Client: The target is the Colicin-E5 Imm protein from Kordiimonas.

Target sequence: MAIIRDHLYENSEDFFALDGSAVMFLSSEAAIEVCLQCASKGQVVLGIEGGNWKAQRFQIALDCIFDGVEPPVTANAAHENNVRISEVIKKESKKRDVFIVTSMKMDGSED

Starting minibinder sequence: MDLELLEQVVKKFLKGLKGLLKVQGFSDDEIEKILPEAKKILMDEIEKHKGKSTKQTIFYLRQKVREFYDKVIDEHEKKKQ

In silico complex, binder last:
């Protein structure tokens, strides 16, 4: 029985099903879709980290750390922020193939 | 530093940790023992970074929760050997 510590997730549905904020390694395509869907799910993207997948391990790129806005924010502000970050991921994906997305509820409450 | 927000960020990260532990096959009983330890470590990380910005502290929390996950997986794997 193998424990998969550094699993690369390639679809956005797993992110939301597993509350993957800050902990899931996502493909570029999955990370973009996560950001685009966050506002409709009541979430704002706090930031992303990008890097590369080498030998089944994530290697973070310290120049690929981008911040979002801090809640509480309105749905429009969350949407604008999340779209902006999805565009950052698109640009960074020319050189990076793995992303970590950190998100939370846009009203700032995870109770 | 926004302590109220940081406490909510910790809650969010614990939800993510719980989800990953379930995927790895941890029982509910094992998870109930692990999450309080994770919470303590993350809250201590907030205290360690008093005087830094909220954004900087969230970055350190992201690193710490992943570090803790790796440790838990390592310990769990060794017990099965």
């Amino acid at each position: 029985m193998a424990i998969i510590r550094d699993h690369l997730y390639e679809n956005s549905e797993d992110f939301f099903a597993l509350d993957g904020s800050a902990v899931m390694f996502l493909s570029s395509e999955a990370a973009i879709e996560v950001c685009l869907q966050c506002a409709s799910k009541g979430q704002v993207v706090l930031g992303i980290e990008g890097g590369n997948w080498k030998a089944q391990r994530f290697q973070i790129a310290l120049d690929c750390i981008f911040d979002g806005v801090e809640p509480p924010v309105t749905a429009n502000a969350a949407h604008e922020n999340n779209v902006r970050i999805s565009e950052v991921i698109k640009k960074e994906s020319k050189k990076r193939d793995v992303f970590i997305v950190t998100s939370m509820k846009m009203d700032g409450s995870e109770d | 530093m926004d302590l109220e927000l940081l406490e909510q960020v910790v809650k969010k990260f614990l939800k993510g940790l719980k989800g990953l532990l379930k995927v790895q096959g941890f029982s509910d009983d094992e998870i109930e023992k692990i999450l309080p330890e994770a919470k303590k470590i993350l809250m201590d990380e907030i205290e360690k970074h008093k005087g830094k910005s909220t954004k900087q502290t969230i970055f350190y929390l992201r690193q710490k929760v992943r570090e803790f996950y790796d440790k838990v997986i390592d310990e769990h794997e060794k017990k099965k050997q």

Consultant: All structures and edit effects discussed here come from computational predictions, not measurements.

Client: The first variant changes the binder's Lys15 to Arg and Val23 to Met, both in helix 1. Lys15 touches the target's Asp19 and forms a salt bridge and hydrogen bond with Glu110, while binder Val23 rests against target Leu18. What happens?

Consultant: Predicted affinity falls. Arginine repeats lysine's contacts and methionine adds target Tyr9, so the contacts don't explain the loss. The starting design stays as the parent sequence, the one that receives the next edits.

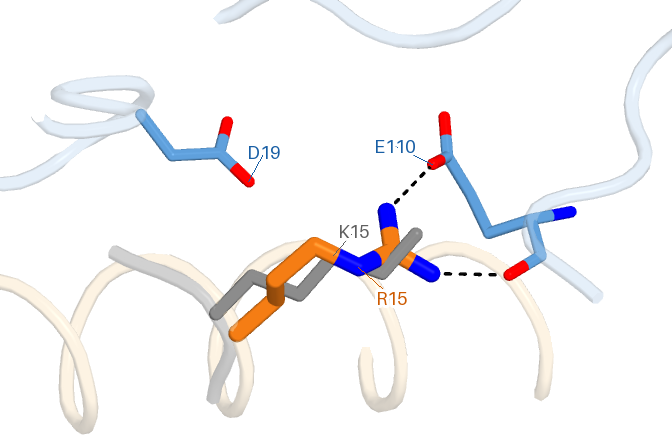
Lys15 to Arg is shown beside target Asp19 and Glu110, with the old side chain gray, the new one orange and target residues blue. The close-ups each come from a single predicted structure, whose polar contacts are dashed; the text goes by what most predictions agree on, which may be fewer bonds.

Client: What about Phe13 to Asp with Arg66 to Ile? Phe13 lies against target Ala22 and Thr102. Arg66, in helix 3, pairs with target Glu49, hydrogen-bonds to Ala22's backbone and touches Phe25 and Ile100.

Consultant: These edits are predicted to weaken binding and are dropped. Aspartate only grazes target Ala22, and isoleucine contacts just target Val23. Losing either the aromatic packing or arginine's polar bonds could be responsible.

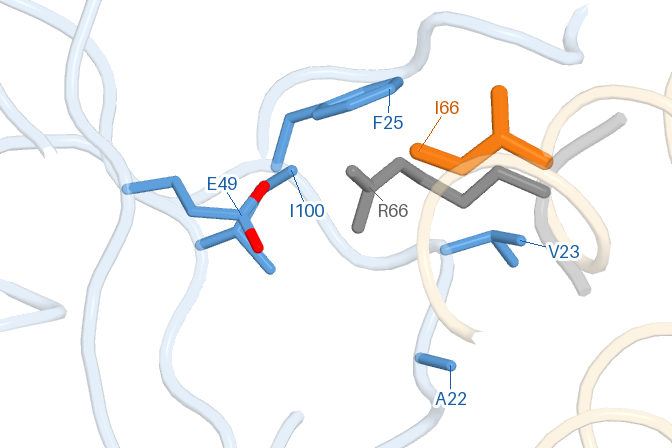
Arg66 to Ile is shown with target Ala22, Val23, Phe25, Glu49 and Ile100.

Client: Next come Gly16 to Tyr and Gln24 to Met in helix 1. Gly16 skims target Leu18, Asp19 and Val23, and Gln24 brushes target Ile3 and Ile4.

Consultant: Predicted affinity falls, so the parent sequence stands. Tyrosine reaches target His7, Val23 and Phe25, and methionine meets target Met1, Ile3 and Ile4. However, the binder shifts, and its Leu5 leaves target Glu70, Pro71 and Met104. Added bulk may gain local contacts at the expense of the overall fit.

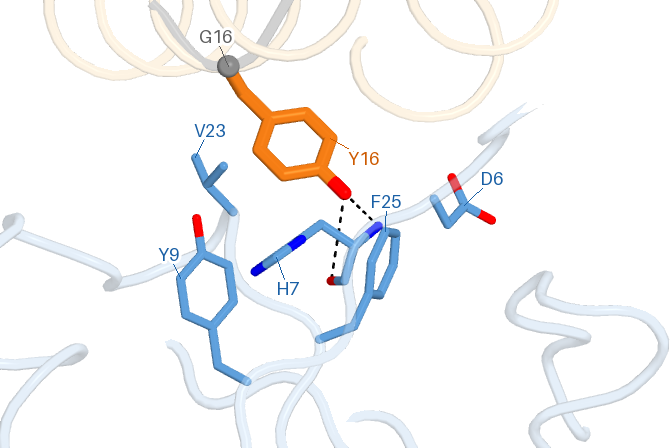
An overlay shows Gly16 to Tyr near target His7, Val23 and Phe25.

Client: And Phe59 to Tyr with Arg62 to His, in helix 3? Phe59 touches target Ile65. Arg62 meets target Ala22, forms a salt bridge with Glu49 and hydrogen-bonds to Thr102.

Consultant: Binding is predicted to weaken, and neither edit is kept. Tyrosine retains the Ile65 contact. Histidine hydrogen-bonds to target Glu49 and Ala22's backbone and touches Ile100, while binder Arg66 loses those Ala22 and Ile100 interactions. Competition with Arg66 may be the cost.

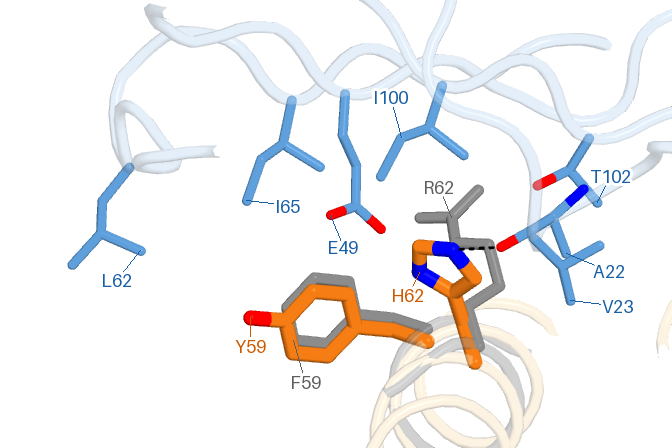
Arg62 to His and Phe59 to Tyr appear with target Ala22, Glu49, Ile65 and Ile100.

Client: How about Lys12 to Glu with Asp74 to Ser? Lys12, in helix 1, forms a salt bridge with target Asp19 and touches Ser21, Met104 and Glu110. Asp74, in helix 3, pairs with target Arg5.

Consultant: Predicted affinity falls sharply, and the variant is discarded. The binder cannot be placed reliably, so its new contacts are unknown. Glutamate would plausibly be repelled by target Asp19 and Glu110, though both edits remove a salt bridge.

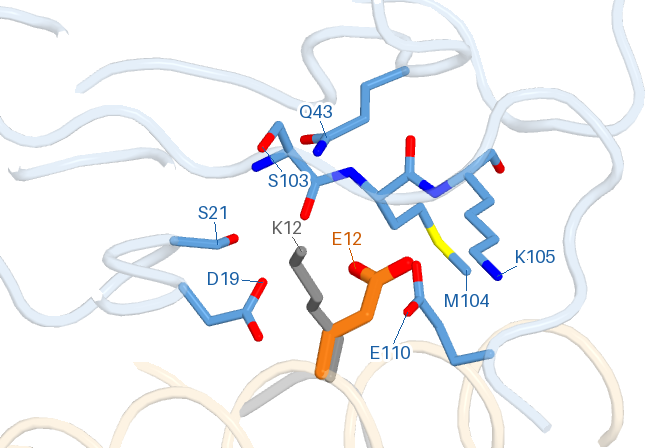
An overlay shows Lys12 to Glu near target Asp19, Ser21, Met104 and Glu110.

Client: Then Asp70 to Phe and Ile73 to Leu, in helix 3. Asp70 pairs with target Arg5 but lies near the similarly charged Asp6. Ile73 touches target Ile3.

Consultant: Predicted affinity rises, and this becomes the parent sequence. Phenylalanine lies against target Arg5 and Phe25, and leucine also meets Arg5. Aromatic packing and relief from charge repulsion may outweigh the lost salt bridge, but the two edits' contributions can't be separated.

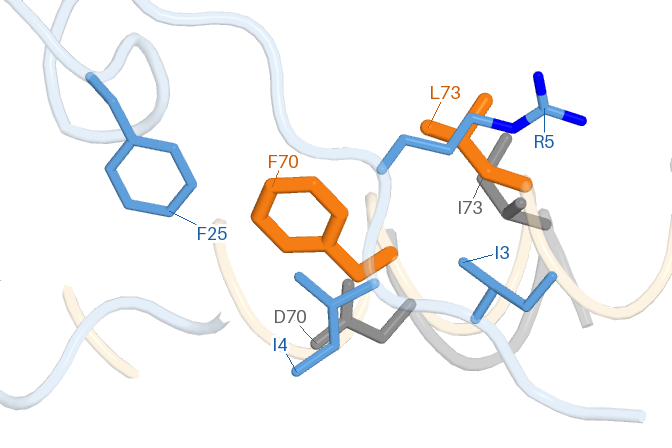
Asp70 to Phe and Ile73 to Leu appear with target Ile3, Ile4, Arg5 and Phe25.

Client: What of Arg62 to Thr with Leu73 to Tyr? Arg62 now pairs with target Glu49 and Asp67 and touches Ala22, Gly47 and Thr102. Leu73 rests on target Arg5.

Consultant: Predicted affinity is essentially unchanged, so the parent sequence stays. Threonine keeps target Ala22 and Thr102 and hydrogen-bonds to Glu49, while tyrosine reaches target Met1 and His7. Arg62's salt bridges seem dispensable, unless tyrosine compensates for them.

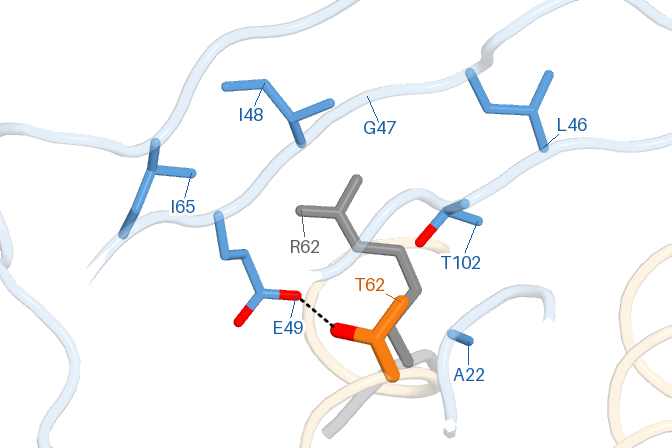
Arg62 to Thr is shown with target Ala22, Gly47, Glu49 and Thr102.

Client: Suppose we change Lys55 to Leu and Leu73 to Ala. Lys55, in helix 3, pairs with target Glu70, touches Asp67 and hydrogen-bonds to Gly68's backbone. Leu73 still meets target Arg5.

Consultant: That is predicted to weaken binding and isn't carried forward. The new leucine touches target Asp67, Val69 and Glu70 without lysine's polar bonds, and alanine finds no consistent partner. Either loss could matter.

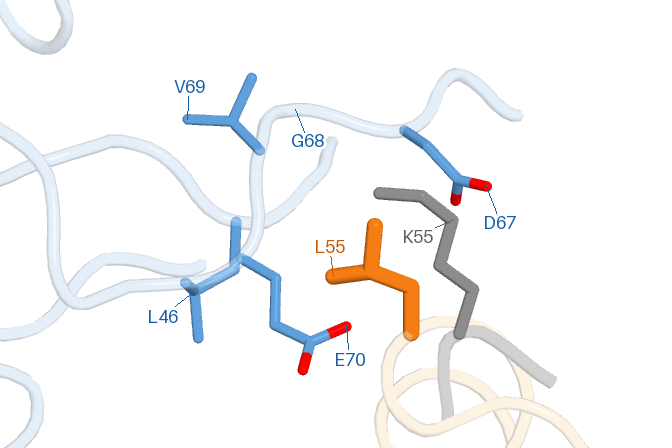
Lys55 to Leu is shown with target Asp67, Gly68, Val69 and Glu70.

Client: And Gly16 to Glu with Phe70 to Val? Gly16 just brushes target Asp19, while Phe70 covers target Arg5 and Phe25.

Consultant: Predicted affinity falls steeply, leaving the parent sequence in place. The binder shifts, glutamate lands by target Gln59 and Ile60, and valine makes no lasting contact. An acid near target Asp19 may be unwelcome, and valine may be too short to replace the ring.

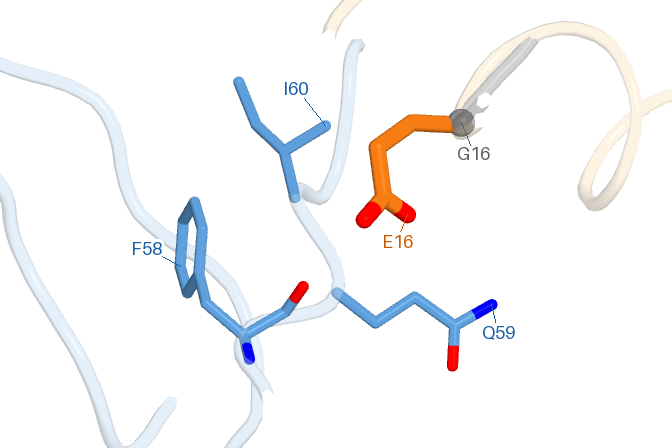
An overlay shows Gly16 to Glu with target Phe58, Gln59 and Ile60.

Client: Next are Lys12 to Tyr and Arg66 to Asp. Lys12 pairs with target Asp19. Arg66 pairs with target Glu49, bonds to Ala22's backbone and touches Val23 and Ile100.

Consultant: Binding is predicted to weaken greatly, and both edits are dropped. No dependable arrangement emerges from which to read contacts. Removing both positive charges, and putting an acid near target Glu49, probably spoils the charge match.

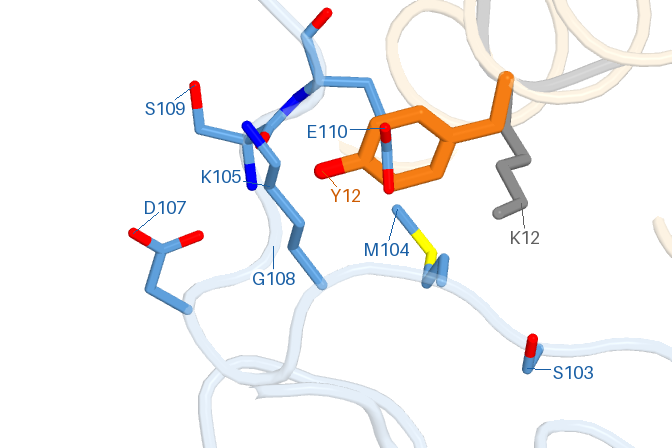
An overlay shows Lys12 to Tyr near target Ser103, Met104, Lys105 and Glu110.

Client: What about Lys12 to Glu with Asp74 to Phe? Lys12 contacts target Asp19, Met104 and Glu110, whereas Asp74 has no stable partner in this parent sequence.

Consultant: Predicted affinity falls a long way, so the variant is set aside. The binder docks differently, with glutamate pairing with target Arg5 and phenylalanine finding no regular contact. Since position 74 is idle before and after, the charge reversal is the likelier cause.

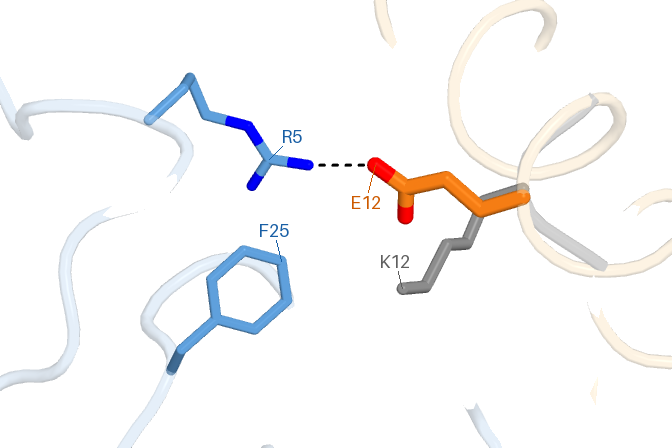
An overlay shows Lys12 to Glu with target Arg5 and Phe25.

Client: How do Gln8 to Gly and Arg66 to Lys fare? Gln8, in helix 1, touches target Gly108 and Ser109 and hydrogen-bonds to Asp111 and Glu110's backbone. Arg66 engages target Ala22, Val23, Glu49 and Ile100.

Consultant: They are predicted to weaken binding, and neither stays. Glycine only skims target Met104 and Glu110. Lysine keeps target Glu49 and Ile100 but loses the Ala22 hydrogen bond. Charge alone may not replace arginine's branched, hydrogen-bonding tip, though glycine also sacrifices contacts and may loosen the helix.

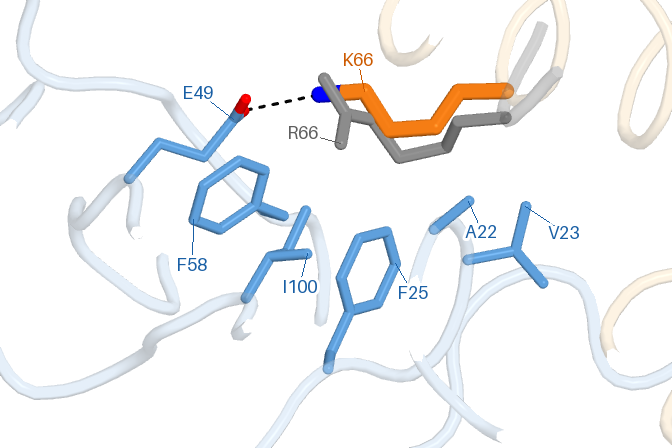
Arg66 to Lys is shown with target Ala22, Val23, Glu49 and Ile100.

Client: And Leu20 to Tyr with Arg66 to Met? Leu20, in helix 1, sits against target Leu18 and Val23. Arg66 has its bonds to target Glu49 and Ala22.

Consultant: There is a large fall in predicted affinity, and the parent sequence holds. Tyrosine contacts target Tyr9, Val23 and Met24, but methionine scarcely reaches target Ala22 and Ile100. Losing arginine's polar bonds is a likely cause, and tyrosine's bulk may contribute.

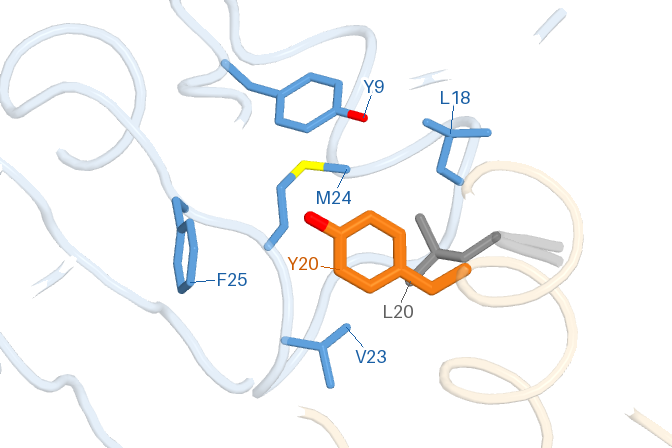
Leu20 to Tyr is shown with target Tyr9, Leu18, Val23 and Met24.

Client: Consider Lys12 to Glu with Phe70 to Tyr. Lys12 has its salt bridge to target Asp19, and Phe70 lies on target Arg5 and Phe25.

Consultant: This pair is predicted to weaken binding severely and is dropped. Glutamate keeps only target Met104, and binder Gln8 loses contacts along the target's tail. Tyrosine trades the ring's former partners for a hydrogen bond to target Asp6. Repulsion at position 12 again fits, although tyrosine may share the blame.

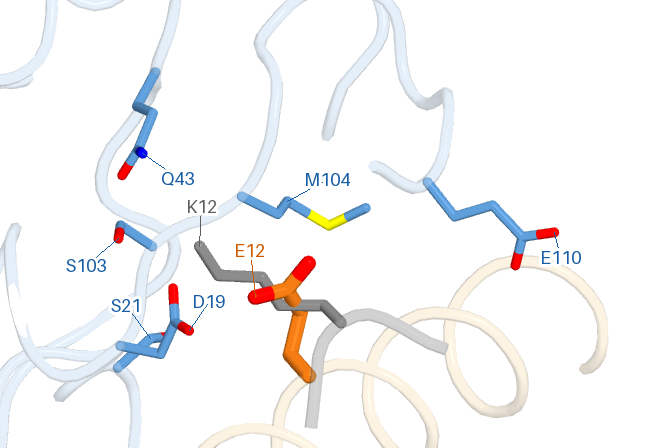
Lys12 to Glu is shown with target Asp19, Ser21, Met104 and Glu110.

Client: What about Leu20 to Met with Arg62 to Ala? Leu20 touches target Leu18 and Val23. Arg62 pairs with target Glu49 and Asp67 and meets Ala22, Gly47 and Thr102.

Consultant: These edits are predicted to strengthen binding, and both enter the parent sequence. Methionine spans target Ile3 and Val23, alanine touches target Ala22, and binder Ile58 gains target Leu46. Binder Lys55 loses its salt bridge. A small residue at 62 may ease crowding while flexible methionine extends the nonpolar contact, but neither edit is tested alone.

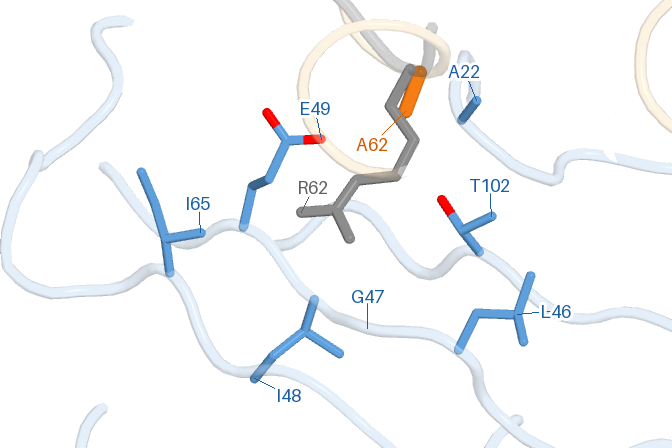
Arg62 to Ala is shown with target Ala22, Leu46, Glu49 and Thr102.

Client: And Arg66 to Lys with Phe70 to Leu? Arg66 bonds to target Glu49 and Ala22 and touches Val23, Phe25 and Ile100. Phe70 now contacts target Ile4, Arg5 and Phe25.

Consultant: Predicted affinity falls, so neither is kept. Lysine again retains target Glu49 and Ile100 without the Ala22 bond. Leucine meets target Ile3 and Phe25, and binder Asp74 loses a salt bridge to target Arg5. Both replacements preserve general character but perhaps not the precise fit.

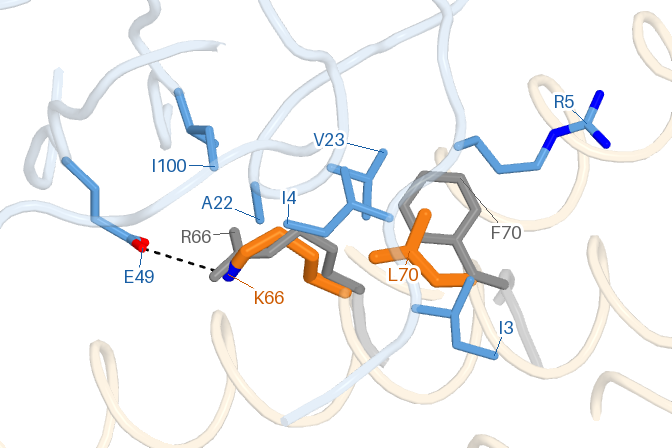
Arg66 to Lys and Phe70 to Leu appear with target Ile3, Arg5, Ala22, Glu49 and Ile100.

Client: Which design is best overall?

Consultant: The one carrying Leu20 to Met, Arg62 to Ala, Asp70 to Phe and Ile73 to Leu. Its predicted affinity is far above the starting design's, and its interface is modelled with confidence.

Final sequence: MDLELLEQVVKKFLKGLKGMLKVQGFSDDEIEKILPEAKKILMDEIEKHKGKSTKQTIFYLAQKVREFYFKVLDEHEKKKQ

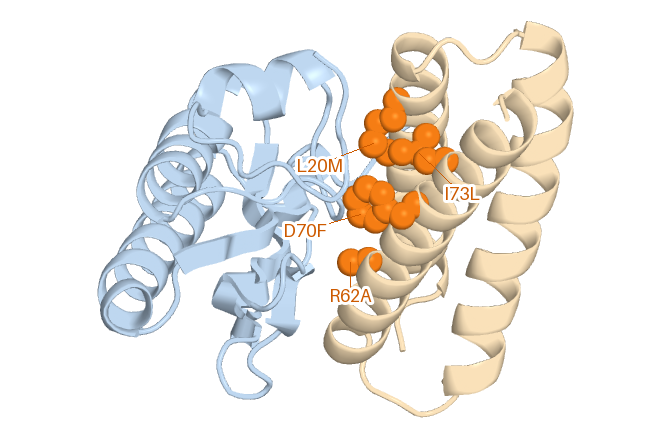
The final complex shows the target in pale blue and the binder in pale orange, with side chains that differ from the start as orange spheres.

Client: So what does this target want from a binder?

Consultant: The predictions favor positive charge in particular places: binder Lys12 against target Asp19, and binder Arg66 linking target Glu49 to Ala22's backbone. Every variant replacing either loses predicted affinity, even with lysine at 66, though a second edit is always present. Binder Gln8, Lys11 and Lys15 add polar bonds to the target's acidic tail, Glu110 and Asp111.

Elsewhere they favor nonpolar side chains: binder Phe13 against target Ala22 and Thr102, binder Met20 against target Ile3 and Val23, and binder Phe70, introduced together with Leu73, against target Arg5 and Phe25. Position 62 can be small and uncharged, so not every salt bridge needs preserving.

They argue against acids at binder positions 12, 13, 16 and 66, large replacements for Gly16, and removing the hydrogen bonds of Gln8 or Lys55, with the caution that each lesson rests on paired edits.